The target is dihydroneopterin aldolase from Campylobacter.

Target sequence: MQEFKLKIKDLEFETIIGILDFEREKKQRIVLNAEFLYEFSEEILDYRLLREFLLQAFDKNFDTLENALVYFQEHIPKNFKNITYFHIELSKTQIFKDCLVSVSLEYKR

Starting nanobody, numbered sequentially along the chain: QLQLVESGGGLVQAGGSMRLSCAASRNIIWFRMGWHRQAPGKQRELVAKIILDVETYADSVKGRFTISRDNTKNTVYLQMNSLKVEDTAVYYCAAFDFDDGELYWGQGTQVTVSS

This is the structural model for those sequences.
Amino acid sequence: MQEFKLKIKDLEFETIIGILDFEREKKQRIVLNAEFLYEFSEEILDYRLLREFLLQAFDKNFDTLENALVYFQEHIPKNFKNITYFHIELSKTQIFKDCLVSVSLEYKR
Amino acid sequence: QLQLVESGGGLVQAGGSMRLSCAASRNIIWFRMGWHRQAPGKQRELVAKIILDVETYADSVKGRFTISRDNTKNTVYLQMNSLKVEDTAVYYCAAFDFDDGELYWGQGTQVTVSS
């Protein structure tokens, strides 16, 4: 059985996210980094569809990074049956001048 | 060629419900599907879109409209509840094709909400 790794590196977008008043009113830049393990036998993992799926989810304007990651934990396996593992990291790049703040989640089938 | 045909529009009283359908000429499972609308004198605006099982909505319709699809029938639906006069518009089905980067449109169906 062959298993491959697909990486999405430094996917940048703007979204409403966070619980602070200014976060609910103004979009902030998020950087997404992810890796996915998938079984390659008959069905190809379409990274164009995966990328768009990830981006469109943020139109929901999640309250927290954790809520977004839990959403992905539920919905990625439903939509991409050949994925057996993923790790997704979401970074707020503009909350502090001297550091980035990131939250990540790991899924294993 | 992807062809889209909308149906289900018409006249409805405010507070009422209506379901729009969009029949596609081929399999749509891997398309981003959407509904847009254009009121008289206004620009066409996004109402709802769906890719796989991820639905997103314009703020003006959240909680009242639901987008869905039946991939076995190559059909996308827009369930519109609690309709308001300001929902009056021509509603267009749209499909984004990842292979060519193009957005394909139906001919539109008129929805008129009377008070």
């Amino acid at each position: 059985m062959q298993e491959f790794k697909l990486k999405i590196k430094d996917l940048e977008f703007e979204t409403i996210i966070g619980i602070l008043d200014f976060e609910r009113e103004k979009k902030q830049r998020i950087v997404l980094n992810a890796e996915f393990l998938y079984e390659f036998s008959e069905e190809i993992l379409d990274y164009r569809l995966l990328r768009e799926f990830l981006l469109q989810a943020f139109d929901k304007n999640f309250d927290t990074l954790e809520n977004a990651l839990v959403y992905f934990q539920e919905h990625i396996p439903k939509n991409f049956k050949n994925i057996t593992y993923f790790h997704i990291e979401l970074s707020k790049t503009q909350i502090f001048k001297d550091c980035l703040v990131s939250v990540s989640l790991e899924y294993k089938r | 060629q992807l062809q889209l045909v909308e149906s289900g529009g018409g006249l409805v009283q405010a507070g009422g419900s209506m379901r729009l359908s969009c029949a596609a000429s081929r399999n749509i499972i891997w398309f981003r599907m959407g509904w847009h609308r254009q009121a008289p004198g206004k620009q066409r605006e996004l109402v709802a879109k769906i890719i796989l099982d991820v639905e997103t909505y314009a703020d003006s319709v959240k909680g009242r409209f639901t987008i869905s699809r039946d991939n076995t029938k190559n059909t996308v639906y827009l369930q519109m509840n609690s309709l308001k006069v300001e929902d009056t518009a021509v509603y267009y089905c749209a499909a984004f094709d990842f292979d060519d980067g193009e957005l394909y449109w139906g001919q539109g169906t008129q929805v008129t909400v009377s008070s």

All structures here, and all verdicts on whether a substitution strengthens, weakens or maintains binding, are computed rather than measured.

Problem: What follows from changing the binder's F to N at position 98, in CDR3?

Solution: The modelled interface deteriorates sharply. F98 rests against target E52, and its backbone hydrogen-bonds to target R48. Asparagine keeps a backbone but lacks the ring, suggesting that the side chain matters, though the mutant cannot be placed reliably.

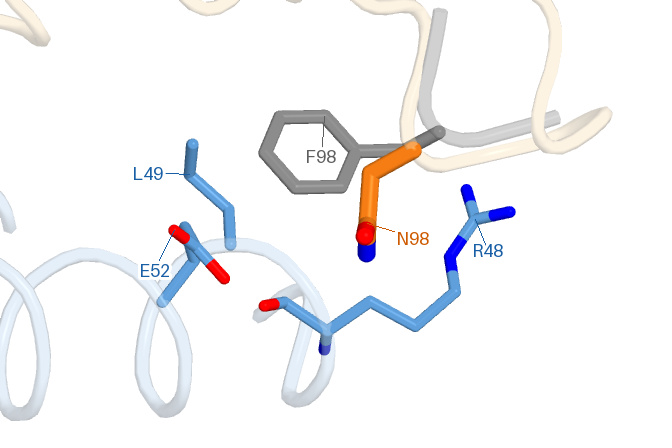
F (gray) to N (orange) at position 98, overlaid on the earlier pose beside target R48, L49 and E52 (blue). Throughout, dashed lines are the polar contacts of just the one model drawn; the discussion ignores those that don't recur across predictions.

Problem: How does L to T at position 52, in CDR2, fare?

Solution: This mutant is a poorer predicted binder. Binder L52 nestles among target L49, F53, N79 and F80. The new pose is uncertain, but smaller, polar threonine probably suits this mostly hydrophobic patch less well.

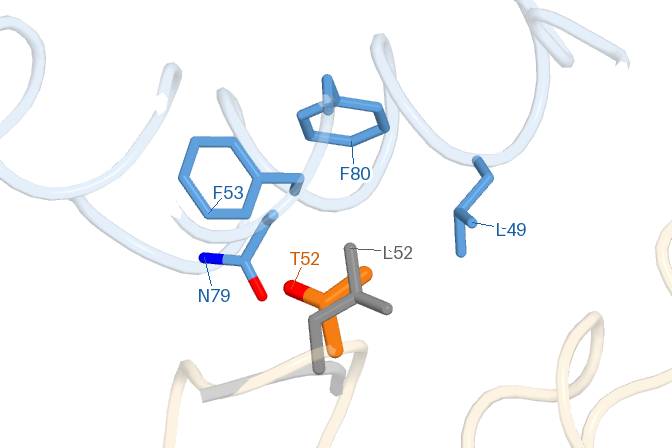
L to T at position 52, with target L49, F53, N79 and F80.

Problem: What if CDR2 takes K to N at position 49 and I to R at position 51?

Solution: Predicted binding falls steeply. Binder K49 forms a salt bridge with target D59, while I51 lies against target L49, E52 and Q56. Losing the bridge or crowding in a long, charged arginine could be responsible; no dependable pose emerges to show which.

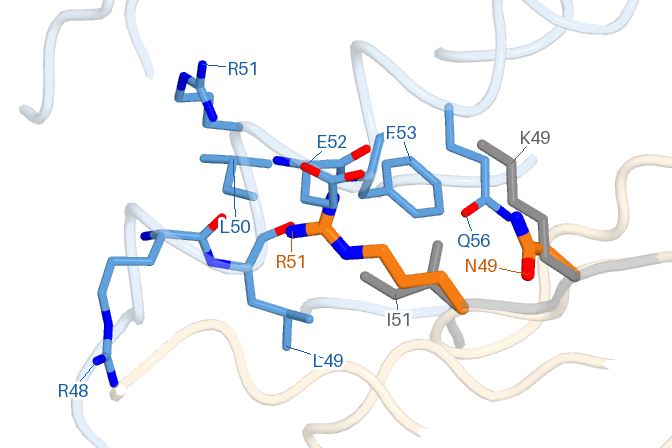
K to N at position 49 and I to R at position 51, overlaid on the earlier pose with target R48 through F53 and Q56.

Problem: What comes of R to A at position 32, in CDR1, with L to T at position 52?

Solution: The result is a much poorer predicted binder, with no settled pose. Alanine cannot reproduce R32's salt bridge to target E52, which may compound the cost already seen for threonine.

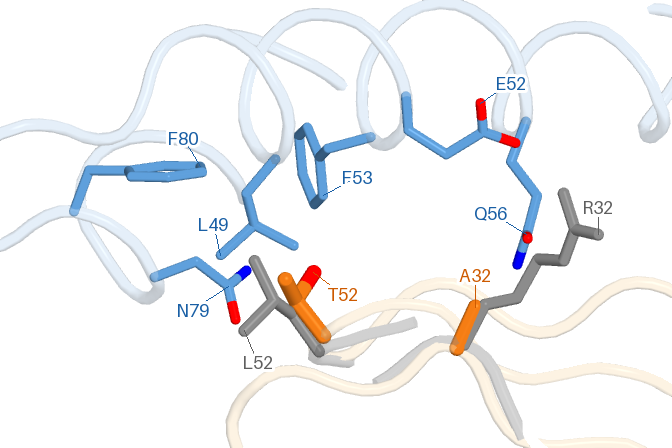
R to A at position 32 and L to T at position 52, overlaid on the earlier pose with target L49, E52, F53, Q56, N79 and F80.

Problem: And L to H at position 52 with D to A at position 99, in CDR3?

Solution: The modelled interface deteriorates, and its geometry is uncertain. Histidine brings polarity to the hydrophobic patch, and alanine gives up D99's salt bridge to target R48. Either could contribute.

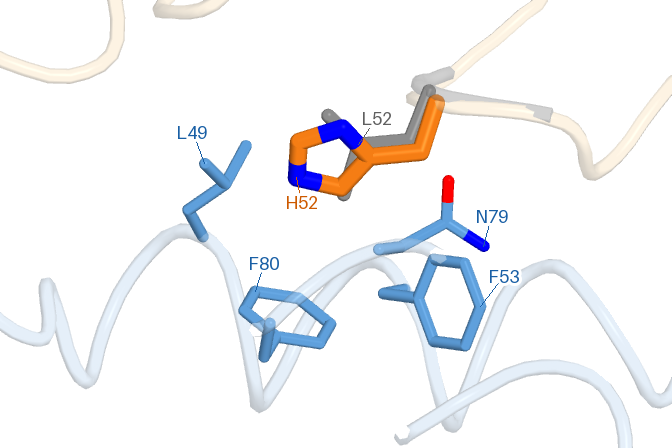
L to H at position 52, with target L49, F53, N79 and F80.

Problem: What does L to A at position 52 do alone?

Solution: Predicted binding drops heavily. Although the mutant's placement is unclear, a methyl group presumably cannot cover the patch that leucine fills.

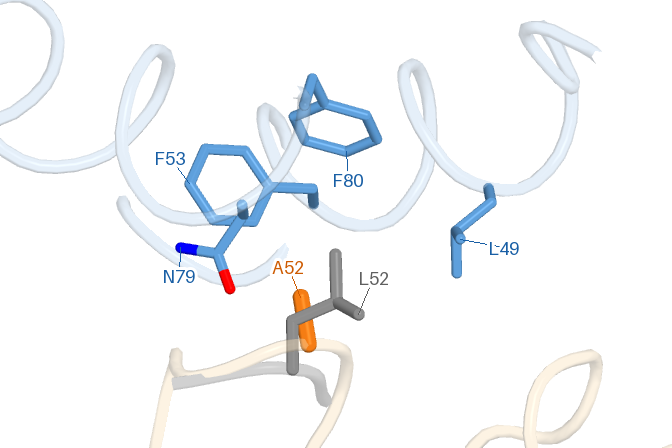
L to A at position 52, with target L49, F53, N79 and F80.

Problem: How about I to H at position 51 with F to N at position 98?

Solution: The modelled interface deteriorates greatly, leaving no trustworthy pose. Both hydrophobic side chains that lean on target E52 turn polar. Since N98 is damaging alone, histidine's share is unknown.

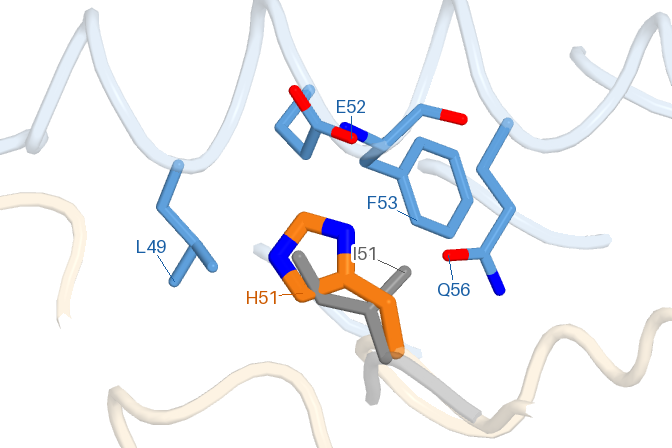
I to H at position 51, overlaid on the earlier pose with target L49, E52, F53 and Q56.

Problem: What happens with R to W at position 32 and D to H at position 53, in CDR2?

Solution: This is a far poorer predicted binder, and its pose is unresolved. Tryptophan cannot pair charges with target E52, and histidine may disrupt the hydrogen bonds from binder D53 to target H75 and N79.

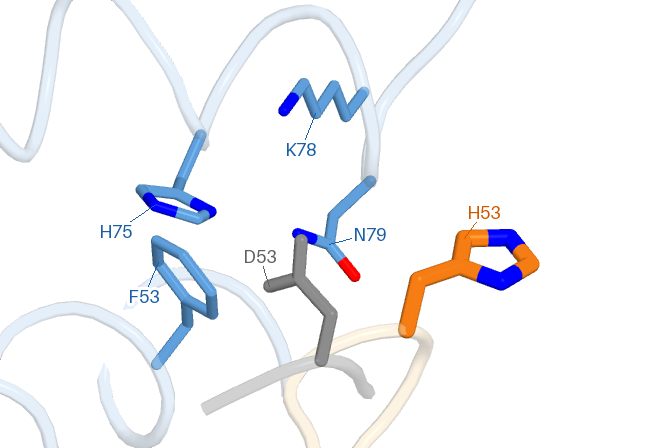
D to H at position 53, with target F53, H75, K78 and N79.

Problem: Where does W to G at position 30, in CDR1, with L to F at position 52 lead?

Solution: The modelled interface improves, and this mutant replaces the starting design as the incumbent. G30 only grazes target L49, where W30 rested, and binder I51 also loses that contact. F52 keeps all of leucine's partners, and its ring may fit better beside target F53 and F80, but neither substitution is tested alone.

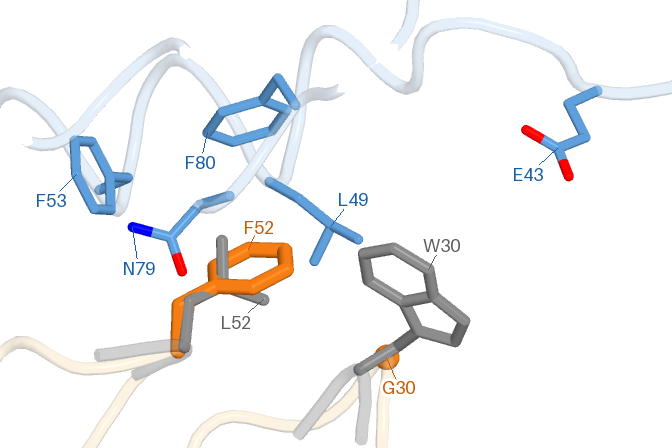
W to G at position 30 and L to F at position 52, with target E43, L49, F53, N79 and F80.

Problem: From this incumbent, what do I to P at position 51 and V to F at position 54 bring?

Solution: Predicted binding is much weaker, with no convincing pose. Binder V54 sits against target F53, Q56 and A57, with a backbone hydrogen bond to Q56. Phenylalanine may be too bulky there, or proline may distort CDR2.

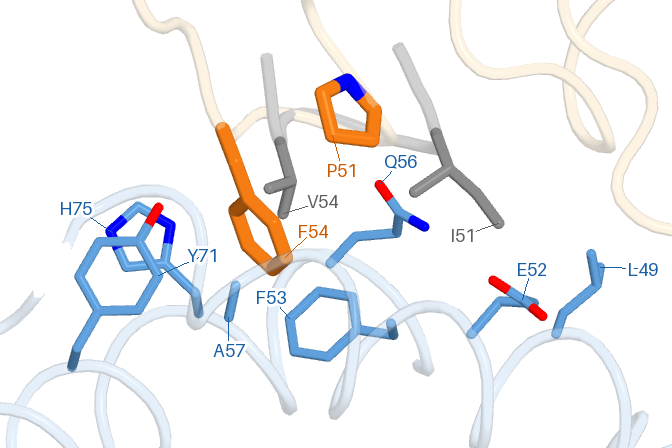
I to P at position 51 and V to F at position 54, with target L49, E52, F53, Q56, A57, Y71 and H75.

Problem: How do R to L at position 32 and I to L at position 51 perform?

Solution: The modelled interface deteriorates markedly. L32 loses the salt bridge and scarcely reaches the target, while L51 keeps target E52 but not Q56. Binder K49 and T56 lose hydrogen bonds to Q56, and binder D99 nears the like-charged target D46. A new salt bridge from binder D53 to target K78 apparently cannot compensate.

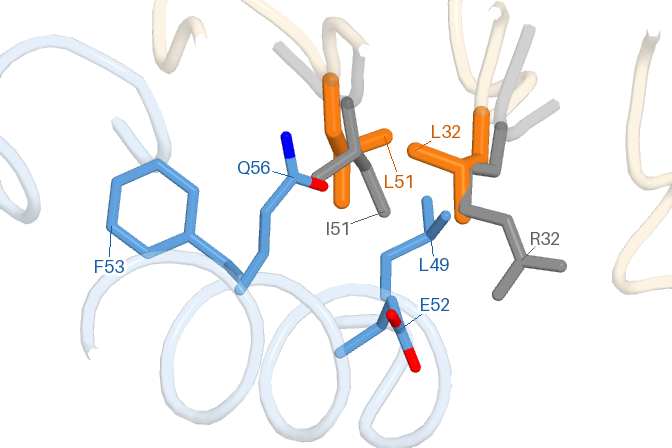
R to L at position 32 and I to L at position 51, with target L49, E52, F53 and Q56.

Problem: What is the effect of V to L at position 54?

Solution: The mutant is a better predicted binder and becomes the incumbent. Leucine retains valine's contacts and extends to target K60 and Y71. That reach seems to outweigh a lost hydrogen bond between binder T56 and target D59.

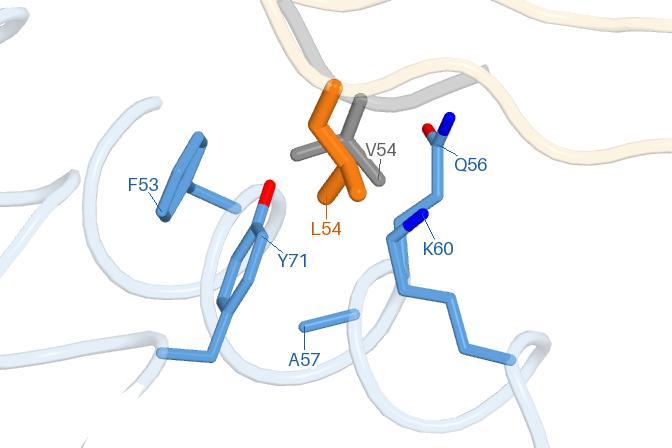
V to L at position 54, with target F53, Q56, A57, K60 and Y71.

Problem: What about D to E at position 99?

Solution: Predicted binding declines. The salt bridge to target R48 survives, but the longer acid lies near target D46, probably causing repulsion. Binder R32 also loses its packing against target E52, and K49 its backbone hydrogen bond to target Q56.

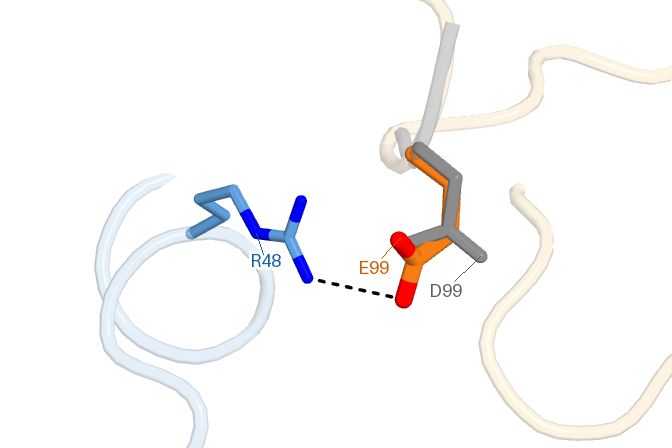
D to E at position 99, with target R48.

Problem: How does K to N at position 49 fare by itself?

Solution: The modelled interface deteriorates severely. Short, neutral asparagine forfeits the salt bridge to target D59 and only brushes Q56. Binder R32, I51 and L54 lose contacts too, suggesting that lysine helps seat its neighbours.

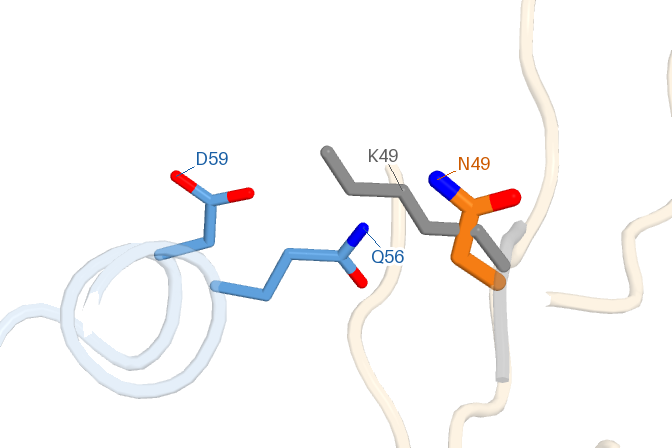
K to N at position 49, with target Q56 and D59.

Problem: What results from L to N at position 54?

Solution: Predicted binding holds roughly steady, and the incumbent keeps L54. Asparagine gives up target A57, K60 and Y71 but hydrogen-bonds to the backbone of target F53. Binder E55 gains a backbone hydrogen bond to target K60, while T56 loses its bond to target Q56. Gains and losses appear to balance.

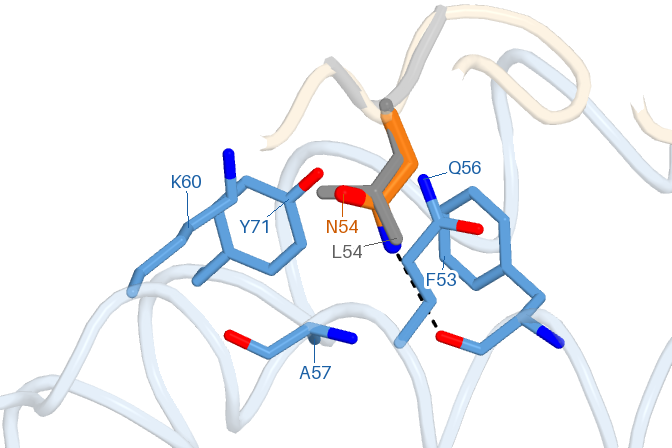
L to N at position 54, with target F53, Q56, A57, K60 and Y71.

Problem: What if R to N at position 32 accompanies I to L at position 51?

Solution: The modelled interface improves, and both substitutions are kept. N32 trades the salt bridge with target E52 for a hydrogen bond to Q56, while L51 keeps target E52 and F53 but leaves Q56. Binder E55 gains a backbone hydrogen bond to target K60, yet K49, L54 and T56 lose hydrogen bonds to target Q56, so contacts do not fully explain the gain. The contrast with the L32 mutant suggests that polarity helps at position 32, although that mutant also carries V54.

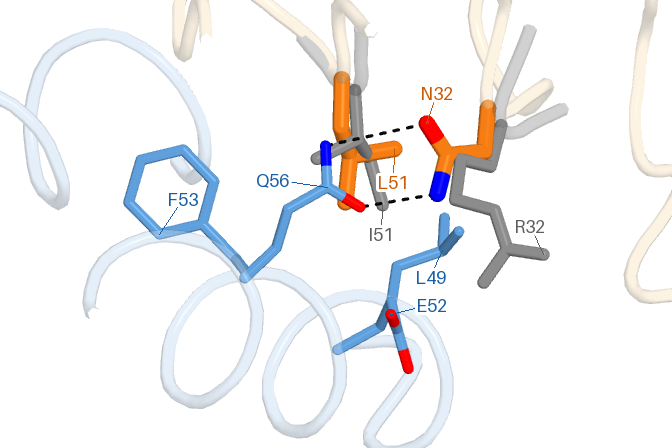
R to N at position 32 and I to L at position 51, with target L49, E52, F53 and Q56.

The best design overall carries G30, N32, L51, F52 and L54. It is a far better predicted binder than the start, with a confidently modelled interface.

Final sequence: QLQLVESGGGLVQAGGSMRLSCAASRNIIGFNMGWHRQAPGKQRELVAKILFDLETYADSVKGRFTISRDNTKNTVYLQMNSLKVEDTAVYYCAAFDFDDGELYWGQGTQVTVSS

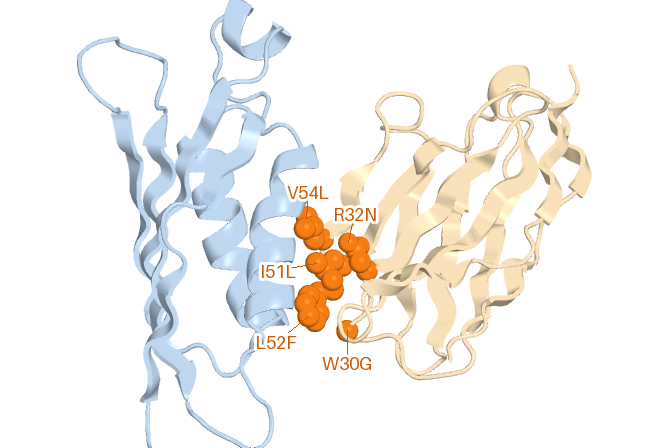
The final complex, with the target pale blue, the binder pale orange and side chains that differ from the start as orange spheres.

The predictions favor a binder that lays CDR2 across this largely helical surface. Position 52 wants a large hydrophobic side chain against target L49, F53 and F80, and position 49 a lysine opposite target D59. Position 54 does well with leucine and about equally with a hydrogen-bonding asparagine. In CDR3, F98 and a short acid at position 99 hold target R48.

Evidence from paired substitutions is less direct, but favors isoleucine or leucine at binder position 51, aspartate at 53 facing target H75 and N79, and a polar residue at 32; tryptophan at 30 appears dispensable alongside F52. The predictions argue against small side chains at binder position 52, asparagine at 49 or 98, and a longer acid at 99 that approaches target D46.